Binding the regulatory subunit of acetolactate synthase

The surface in question is an exposed strand edge, a neighbouring helix and nearby loops on the small regulatory subunit of acetolactate synthase from Thermoproteota. A 73-residue minibinder covers it with its third strand and first helix. All structures and outcomes here are computed, and none comes from an experiment.

Target sequence: MRFTEIVKVDSKGRVTIPLVVREALNVIEGMNLILIADTDRREIILTPLPGGGENLYELRIEFKDVPGALARISSKLAELDVDQVATQCTTVKRGENAECIIIIDLSKSTRSIDEIKSELSAMEDVHFVQIKQLQHR

Starting binder: MIILIVMDFYDEDGNRIQIIKRVRVDPNDPKAVRQTLIEGMEAYERTREALSEQLGPEGSWILIIYNIREPGD

The two are predicted to dock like this:
Amino acid sequence: MRFTEIVKVDSKGRVTIPLVVREALNVIEGMNLILIADTDRREIILTPLPGGGENLYELRIEFKDVPGALARISSKLAELDVDQVATQCTTVKRGENAECIIIIDLSKSTRSIDEIKSELSAMEDVHFVQIKQLQHR
Amino acid sequence: MIILIVMDFYDEDGNRIQIIKRVRVDPNDPKAVRQTLIEGMEAYERTREALSEQLGPEGSWILIIYNIREPGD
């Protein structure tokens, strides 16, 4: 089912999700959504978040952009039971650095933040890893 | 759940080639989710290699992946 609605941003930057949309998507009061904004596409995606978002973190990882590096990073996260929720990776020059910002869900992982950082930092071609808790707004 | 995979490729003049892929997966099947992410990243790498001469040495590449939860996920 597809909905088309015109919505207006108010003076505090708020927009109302129309009732028909909320009912169709089971969006209820108090529910948390992840907001993903793509400034190049000029798009905003709001998607339901399971739970309160307390297990969501922002992972920033920089690595040498060689064939297979990106897939190896994703496979390592899977080995650690870390779920990727959203990923944005940028490469400016072939064969040089790439940077990924990944929203990760640690709810199913038994590993600590420090263990995940250590595992990622030990990977060949990885030279920067930062994990910080995603802020609620 | 829908995994949305967006590939943006920019040449040296700023012209964009965009490829969008949507894959429906069961969010309660973590193996299928992880495999879809890996396949998406591999497709991105193959596509940028295939486009490398067209994009030029100063071109840029952006991979964006969204996990979009659906009602009942």

Each candidate edits the baseline, the best design so far. Target residues are always marked as such; all others are the binder's.

Helix residue E45 hydrogen-bonds to the backbone of target G68. What happens with E to I at position 45?

Prediction: The candidate scores far below the baseline and has no reliable pose. Isoleucine's side chain cannot hydrogen-bond, which suggests that this spot beside the target's backbone prefers a polar residue.

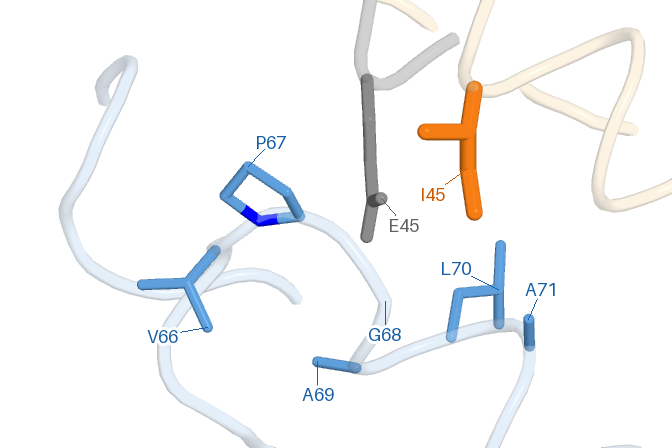
E to I at position 45 near target G68, with the old side chain gray, the new one orange and target residues blue. In every panel, a dashed line is a polar contact in that particular model; the text counts only contacts that most of the models share.

On the strand, I62 grazes target Q88 and its neighbours, while L63 pairs with the backbone of target C89. What about I to H at position 62 with L to Q at position 63?

Prediction: Predicted affinity falls, and the binder's placement becomes uncertain. Swapping hydrophobic side chains for polar ones may unsettle the pairing strand, though either edit could be responsible.

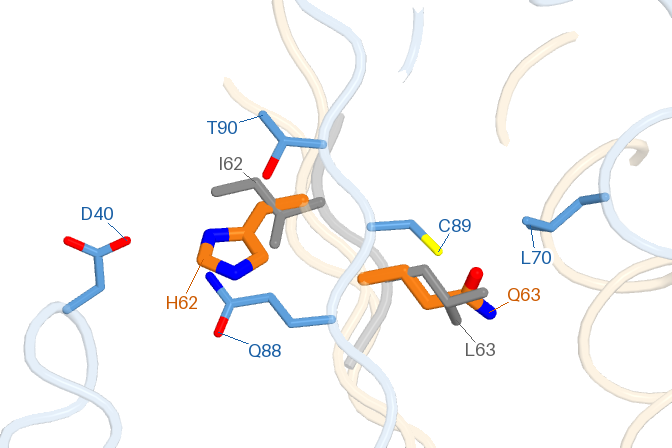
I to H at position 62 and L to Q at position 63, overlaid on the earlier pose near target Q88 and C89.

Loop residue E58 has no lasting target contact. How does E to Q at position 58 fare?

Prediction: The edit is expected to be harmless, probably because Q58 also finds no partner. Elsewhere, Y10 gains a hydrogen bond to target R41.

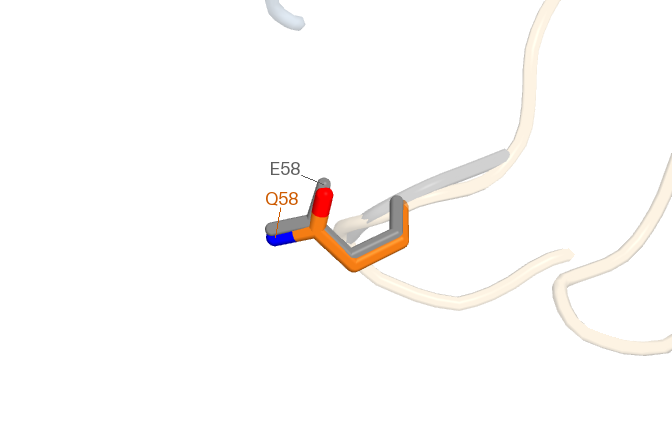
E to Q at position 58, with the old binder overlaid on the new pose.

Helix residue V33 has no regular partner, and strand residue I68 brushes target T47. What follows from V to K at position 33 and I to V at position 68?

Prediction: This pair scores level with the baseline. K33 forms a salt bridge with target D83 and bonds to the backbone of target Q84. However, N67 loses its bond to that backbone and Y66 loses packing, so the changes may cancel.

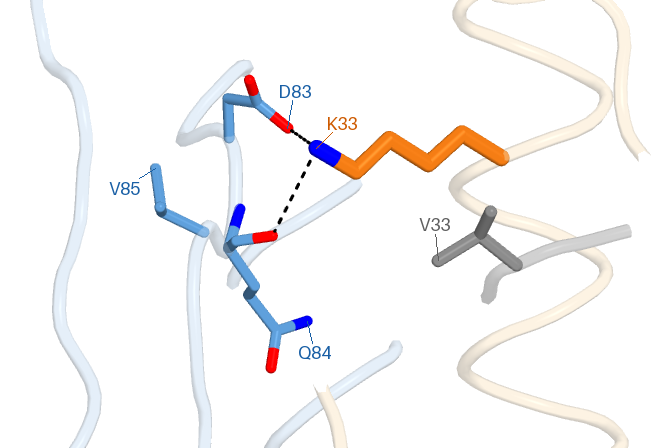
V to K at position 33 near target D83, Q84 and V85.

Loop residue R69 skims target T47, P48 and P50. What if R to Q at position 69 accompanies I to V at position 68?

Prediction: Predicted affinity holds steady. Neither new residue keeps in touch with the target, suggesting that the old, glancing contacts contribute little.

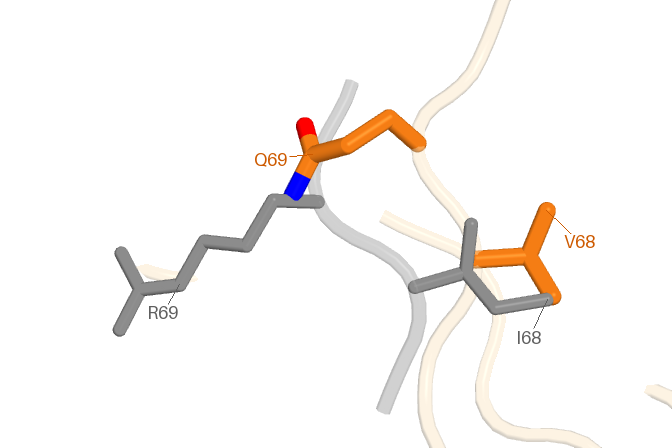
R to Q at position 69 and I to V at position 68, with the old binder overlaid on the new pose.

Helix residue L37 rests on target Q84, and strand residue I64 on target Q88. What do L to I at position 37 and I to T at position 64 do?

Prediction: Predicted affinity rises sharply, and this becomes the baseline. I37 still meets target Q84, T64 only brushes target T87 and Q88, and R34, I38 and I62 gain packing. Threonine favors strands and may suit these polar neighbours, but neither edit can be credited alone.

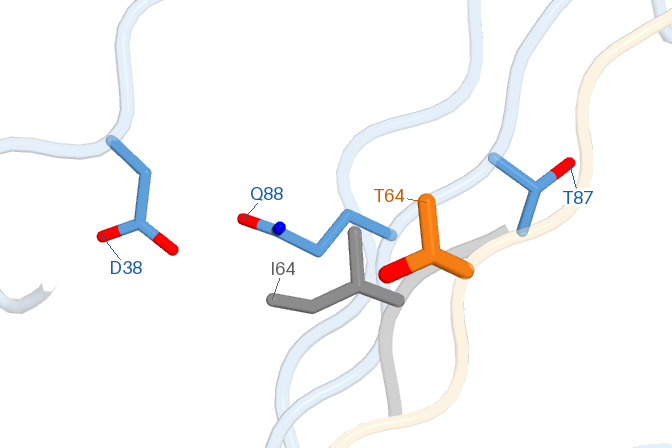
I to T at position 64 near target D38, T87 and Q88.

Strand residue Y66 lies against target I36, I45 and A86, and R69 now against target P50. How about Y to L at position 66 with R to P at position 69?

Prediction: The pair is predicted to be advantageous and is carried forward. L66 contacts target T47 and A86, while P69 meets target P48 and P50. A compact hydrophobic side chain, a stiffer loop, or both may improve the fit.

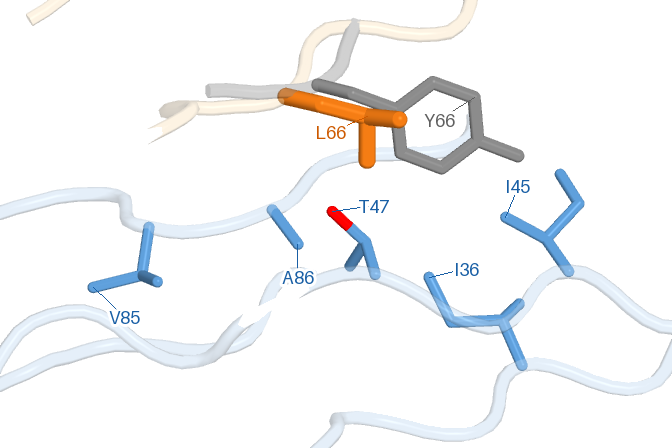
Y to L at position 66 near target I36, I45, T47 and A86.

In the helix, E42 touches target A71 and R48 forms a salt bridge with target D65. What comes of E to D at position 42 and R to E at position 48?

Prediction: The candidate scores about even with the baseline. The shorter D42 hardly reaches target A71, and E48 pairs with target R94, so one salt bridge may replace another.

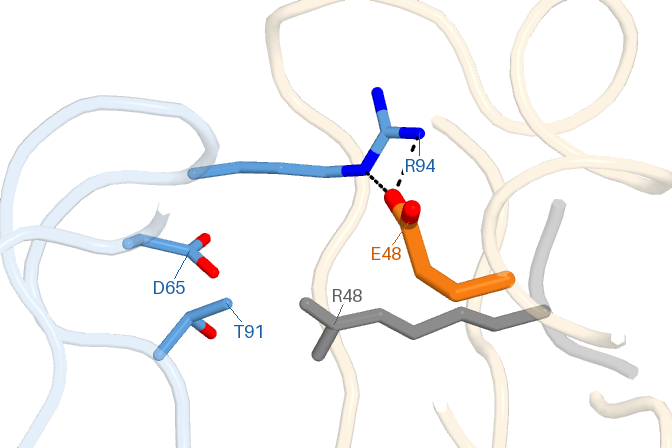
R to E at position 48 near target D65, T91 and R94.

Helix residue Y44 leans on target L70. Does Y to F at position 44 matter?

Prediction: The edit is predicted to be helpful and joins the baseline. F44 keeps that contact, while W61 gains contacts with target D65 and C89. Removing the hydroxyl may let this corner of the interface settle more closely.

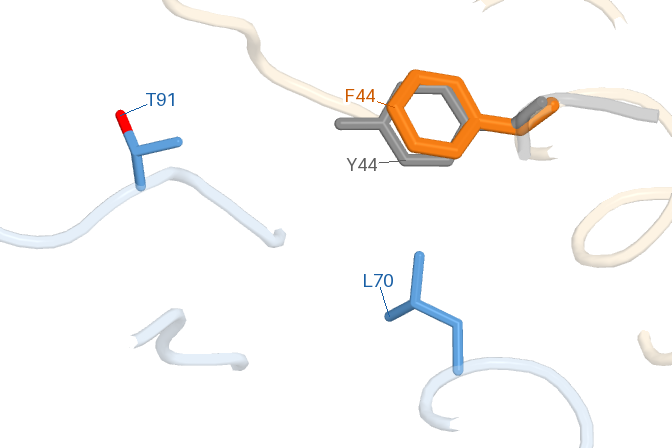
Y to F at position 44 near target L70 and T91.

Helix residue P30 sits against target K108, and E45 now just grazes target G68, A69 and L70. What about P to S at position 30 with E to N at position 45?

Prediction: There is little change in predicted affinity. S30 hydrogen-bonds to target K108, and N45 meets target P67. Unlike isoleucine, asparagine keeps position 45 polar, which may explain the tolerance.

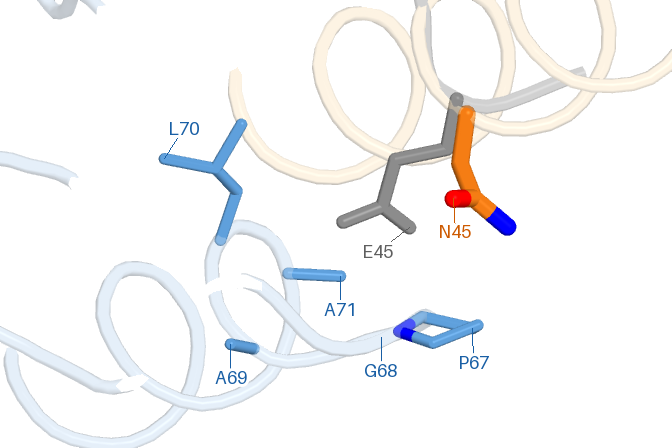
E to N at position 45 near target P67 and G68.

Y10, on the first strand, lightly touches target R41. What does Y to F at position 10 bring?

Prediction: It scores alongside the baseline. F10 lies more fully against target R41, but the hydroxyl apparently matters little here.

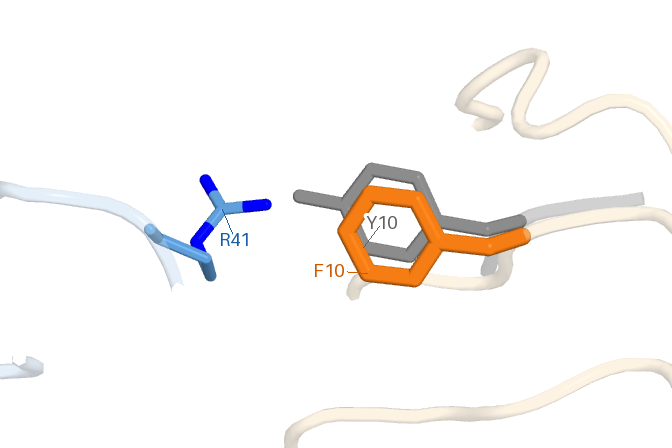
Y to F at position 10 near target R41.

Return to P30, beside target K108, and E45, near target G68. What if the edits are P to R at position 30 and E to D at position 45?

Prediction: Together they are predicted to be tolerated, without gain. D45, still polar, bonds to the backbone of target G68. R30 forms salt bridges with target D81 and D83, perhaps redundantly, since R34 already engages both.

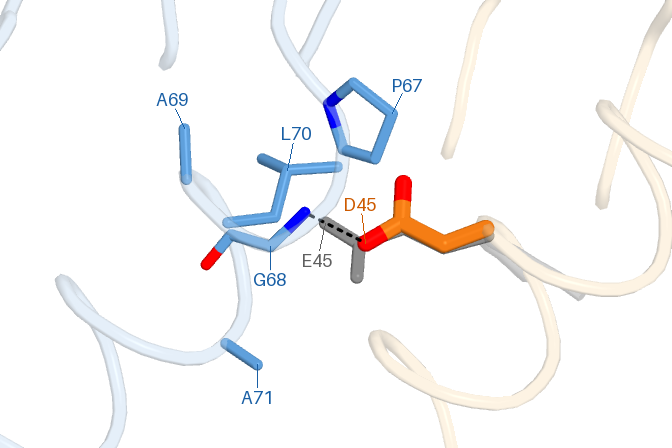
E to D at position 45 near target P67 and G68.

F44 rests against target L70. How does F to H at position 44 compare?

Prediction: Predicted affinity stays about the same, although H44 scarcely reaches target L70. The earlier gain may therefore owe more to shedding tyrosine's extra length than to hydrophobicity.

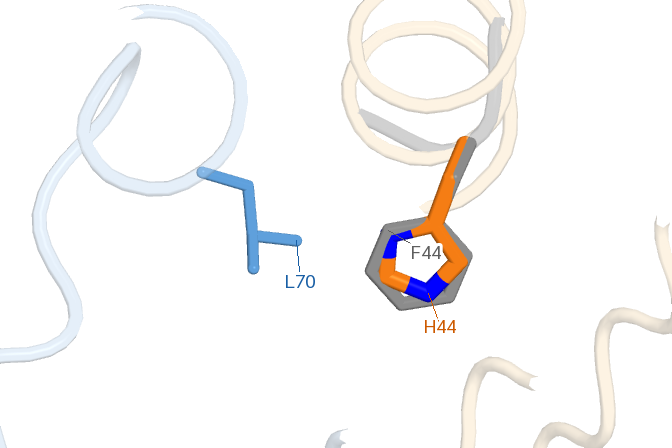
F to H at position 44 near target L70.

R48 pairs its charge with target D65. What is the effect of R to A at position 48?

Prediction: The edit is predicted to be harmless. A48 loses touch with the target, while E45 and S52 gain hydrogen bonds. The salt bridge appears dispensable.

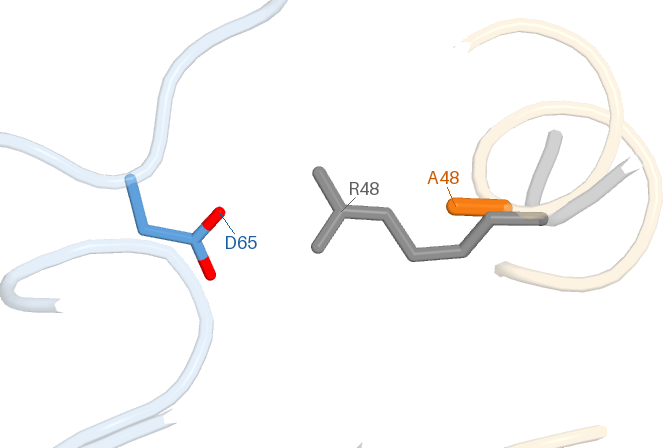
R to A at position 48 near target D65.

E58 now touches target R94, and strand residue I65 pairs with the backbone of target T87. Where do E to Y at position 58 and I to W at position 65 lead?

Prediction: The combination is predicted to be severely damaging. Y58 makes a backbone hydrogen bond with target R94 and W65 stays paired, but M41 loses packing against target S74, and W61 against target T91. Tryptophan's bulk may crowd the interface, though its effect is not isolated.

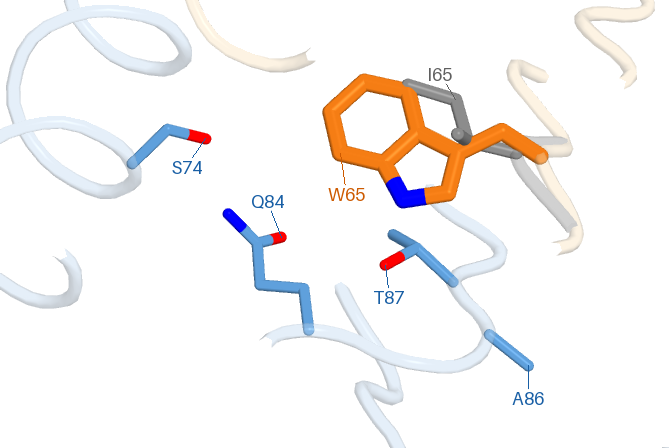
I to W at position 65 near target S74, Q84, A86 and T87.

Helix residue R34 touches target A78 and forms salt bridges with target D81 and D83, while M41 covers target L70, A71 and S74. What about R to K at position 34 with M to Q at position 41?

Prediction: This candidate scores below the baseline. K34 loses target D81, and Q41 hydrogen-bonds to target S74 but loses target A71. Arginine's broad charged group, methionine's hydrophobic reach, or both are probably missed.

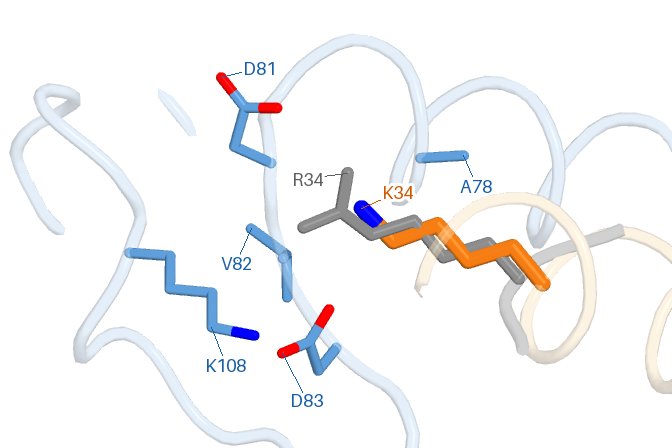
R to K at position 34 near target A78, D81 and D83.

I37 contacts target Q84, and strand residue N67 hydrogen-bonds to the backbones of target Q84 and V85. What results from I to R at position 37 and N to G at position 67?

Prediction: Predicted affinity falls steeply. R37 bonds to those same backbones, but G67 loses its hydrogen bonds. Flexible glycine may fray the strand's end, or the long arginine may displace it.

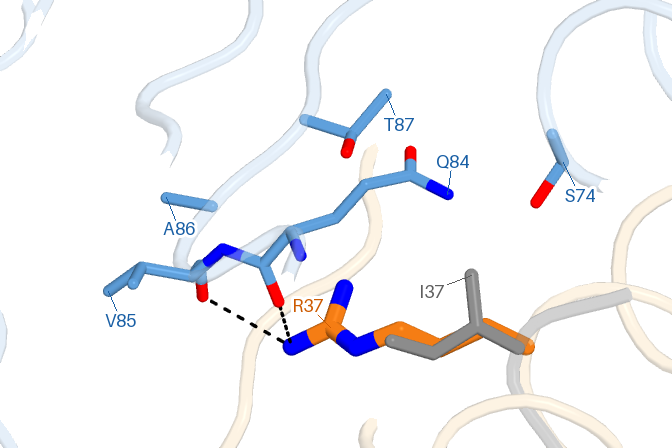
I to R at position 37 near target Q84 and V85.

Consider R48 again, with its salt bridge to target D65. What happens with R to F at position 48?

Prediction: The candidate scores on a par with the baseline. F48 lies against target R94, and W61 loses its hydrogen bond to target D65. This position seems to accept very different side chains.

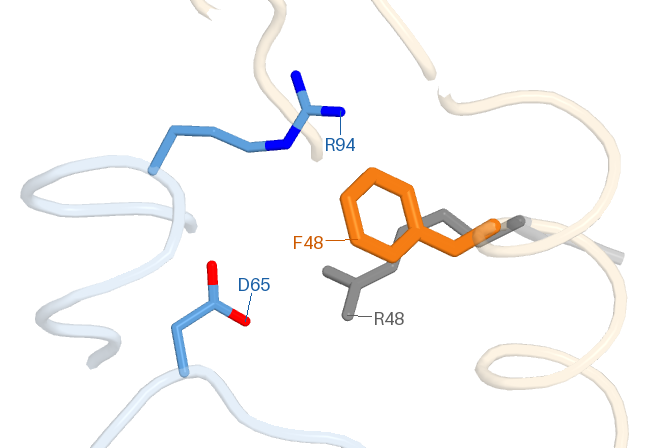
R to F at position 48 near target D65 and R94.

The best design overall carries I37, F44, T64, L66 and P69, and its predicted affinity is far above that of the starting binder.

Final binder: MIILIVMDFYDEDGNRIQIIKRVRVDPNDPKAVRQTIIEGMEAFERTREALSEQLGPEGSWILTILNIPEPGD

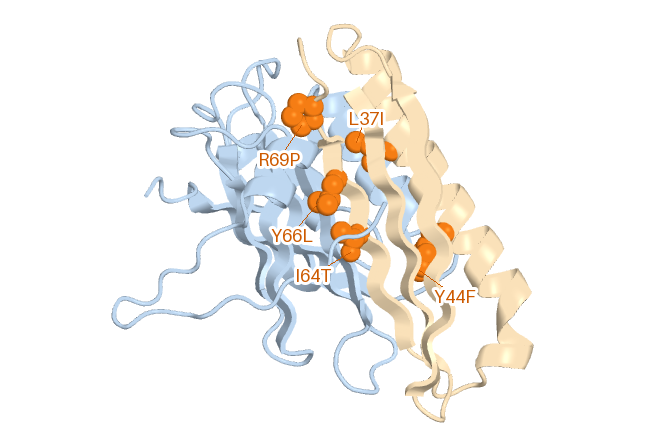
The final complex, with the target pale blue, the binder pale orange and side chains that differ from the start as orange spheres.

What, then, does this target want? The predictions favor a strand whose backbone pairs through W61, L63, I65 and N67 with target T91, C89, T87 and V85. Along it, they favor hydrophobic residues at 62 and 63, small polar threonine at 64 (in combination with I37), and leucine at 66 together with proline at 69. On the helix, they favor arginine at 34 facing target D81 and D83, hydrophobic packing at 37, 38 and 41, phenylalanine or histidine over tyrosine at 44, and a polar residue at 45.

Positions 30 and 48 appear permissive, and extra salt bridges bring no clear predicted gain. The predictions disfavor isoleucine at 45 and, on evidence from paired edits only, polar residues at 62 and 63, large aromatics at 58 and 65, lysine at 34 with glutamine at 41, and arginine at 37 with glycine at 67.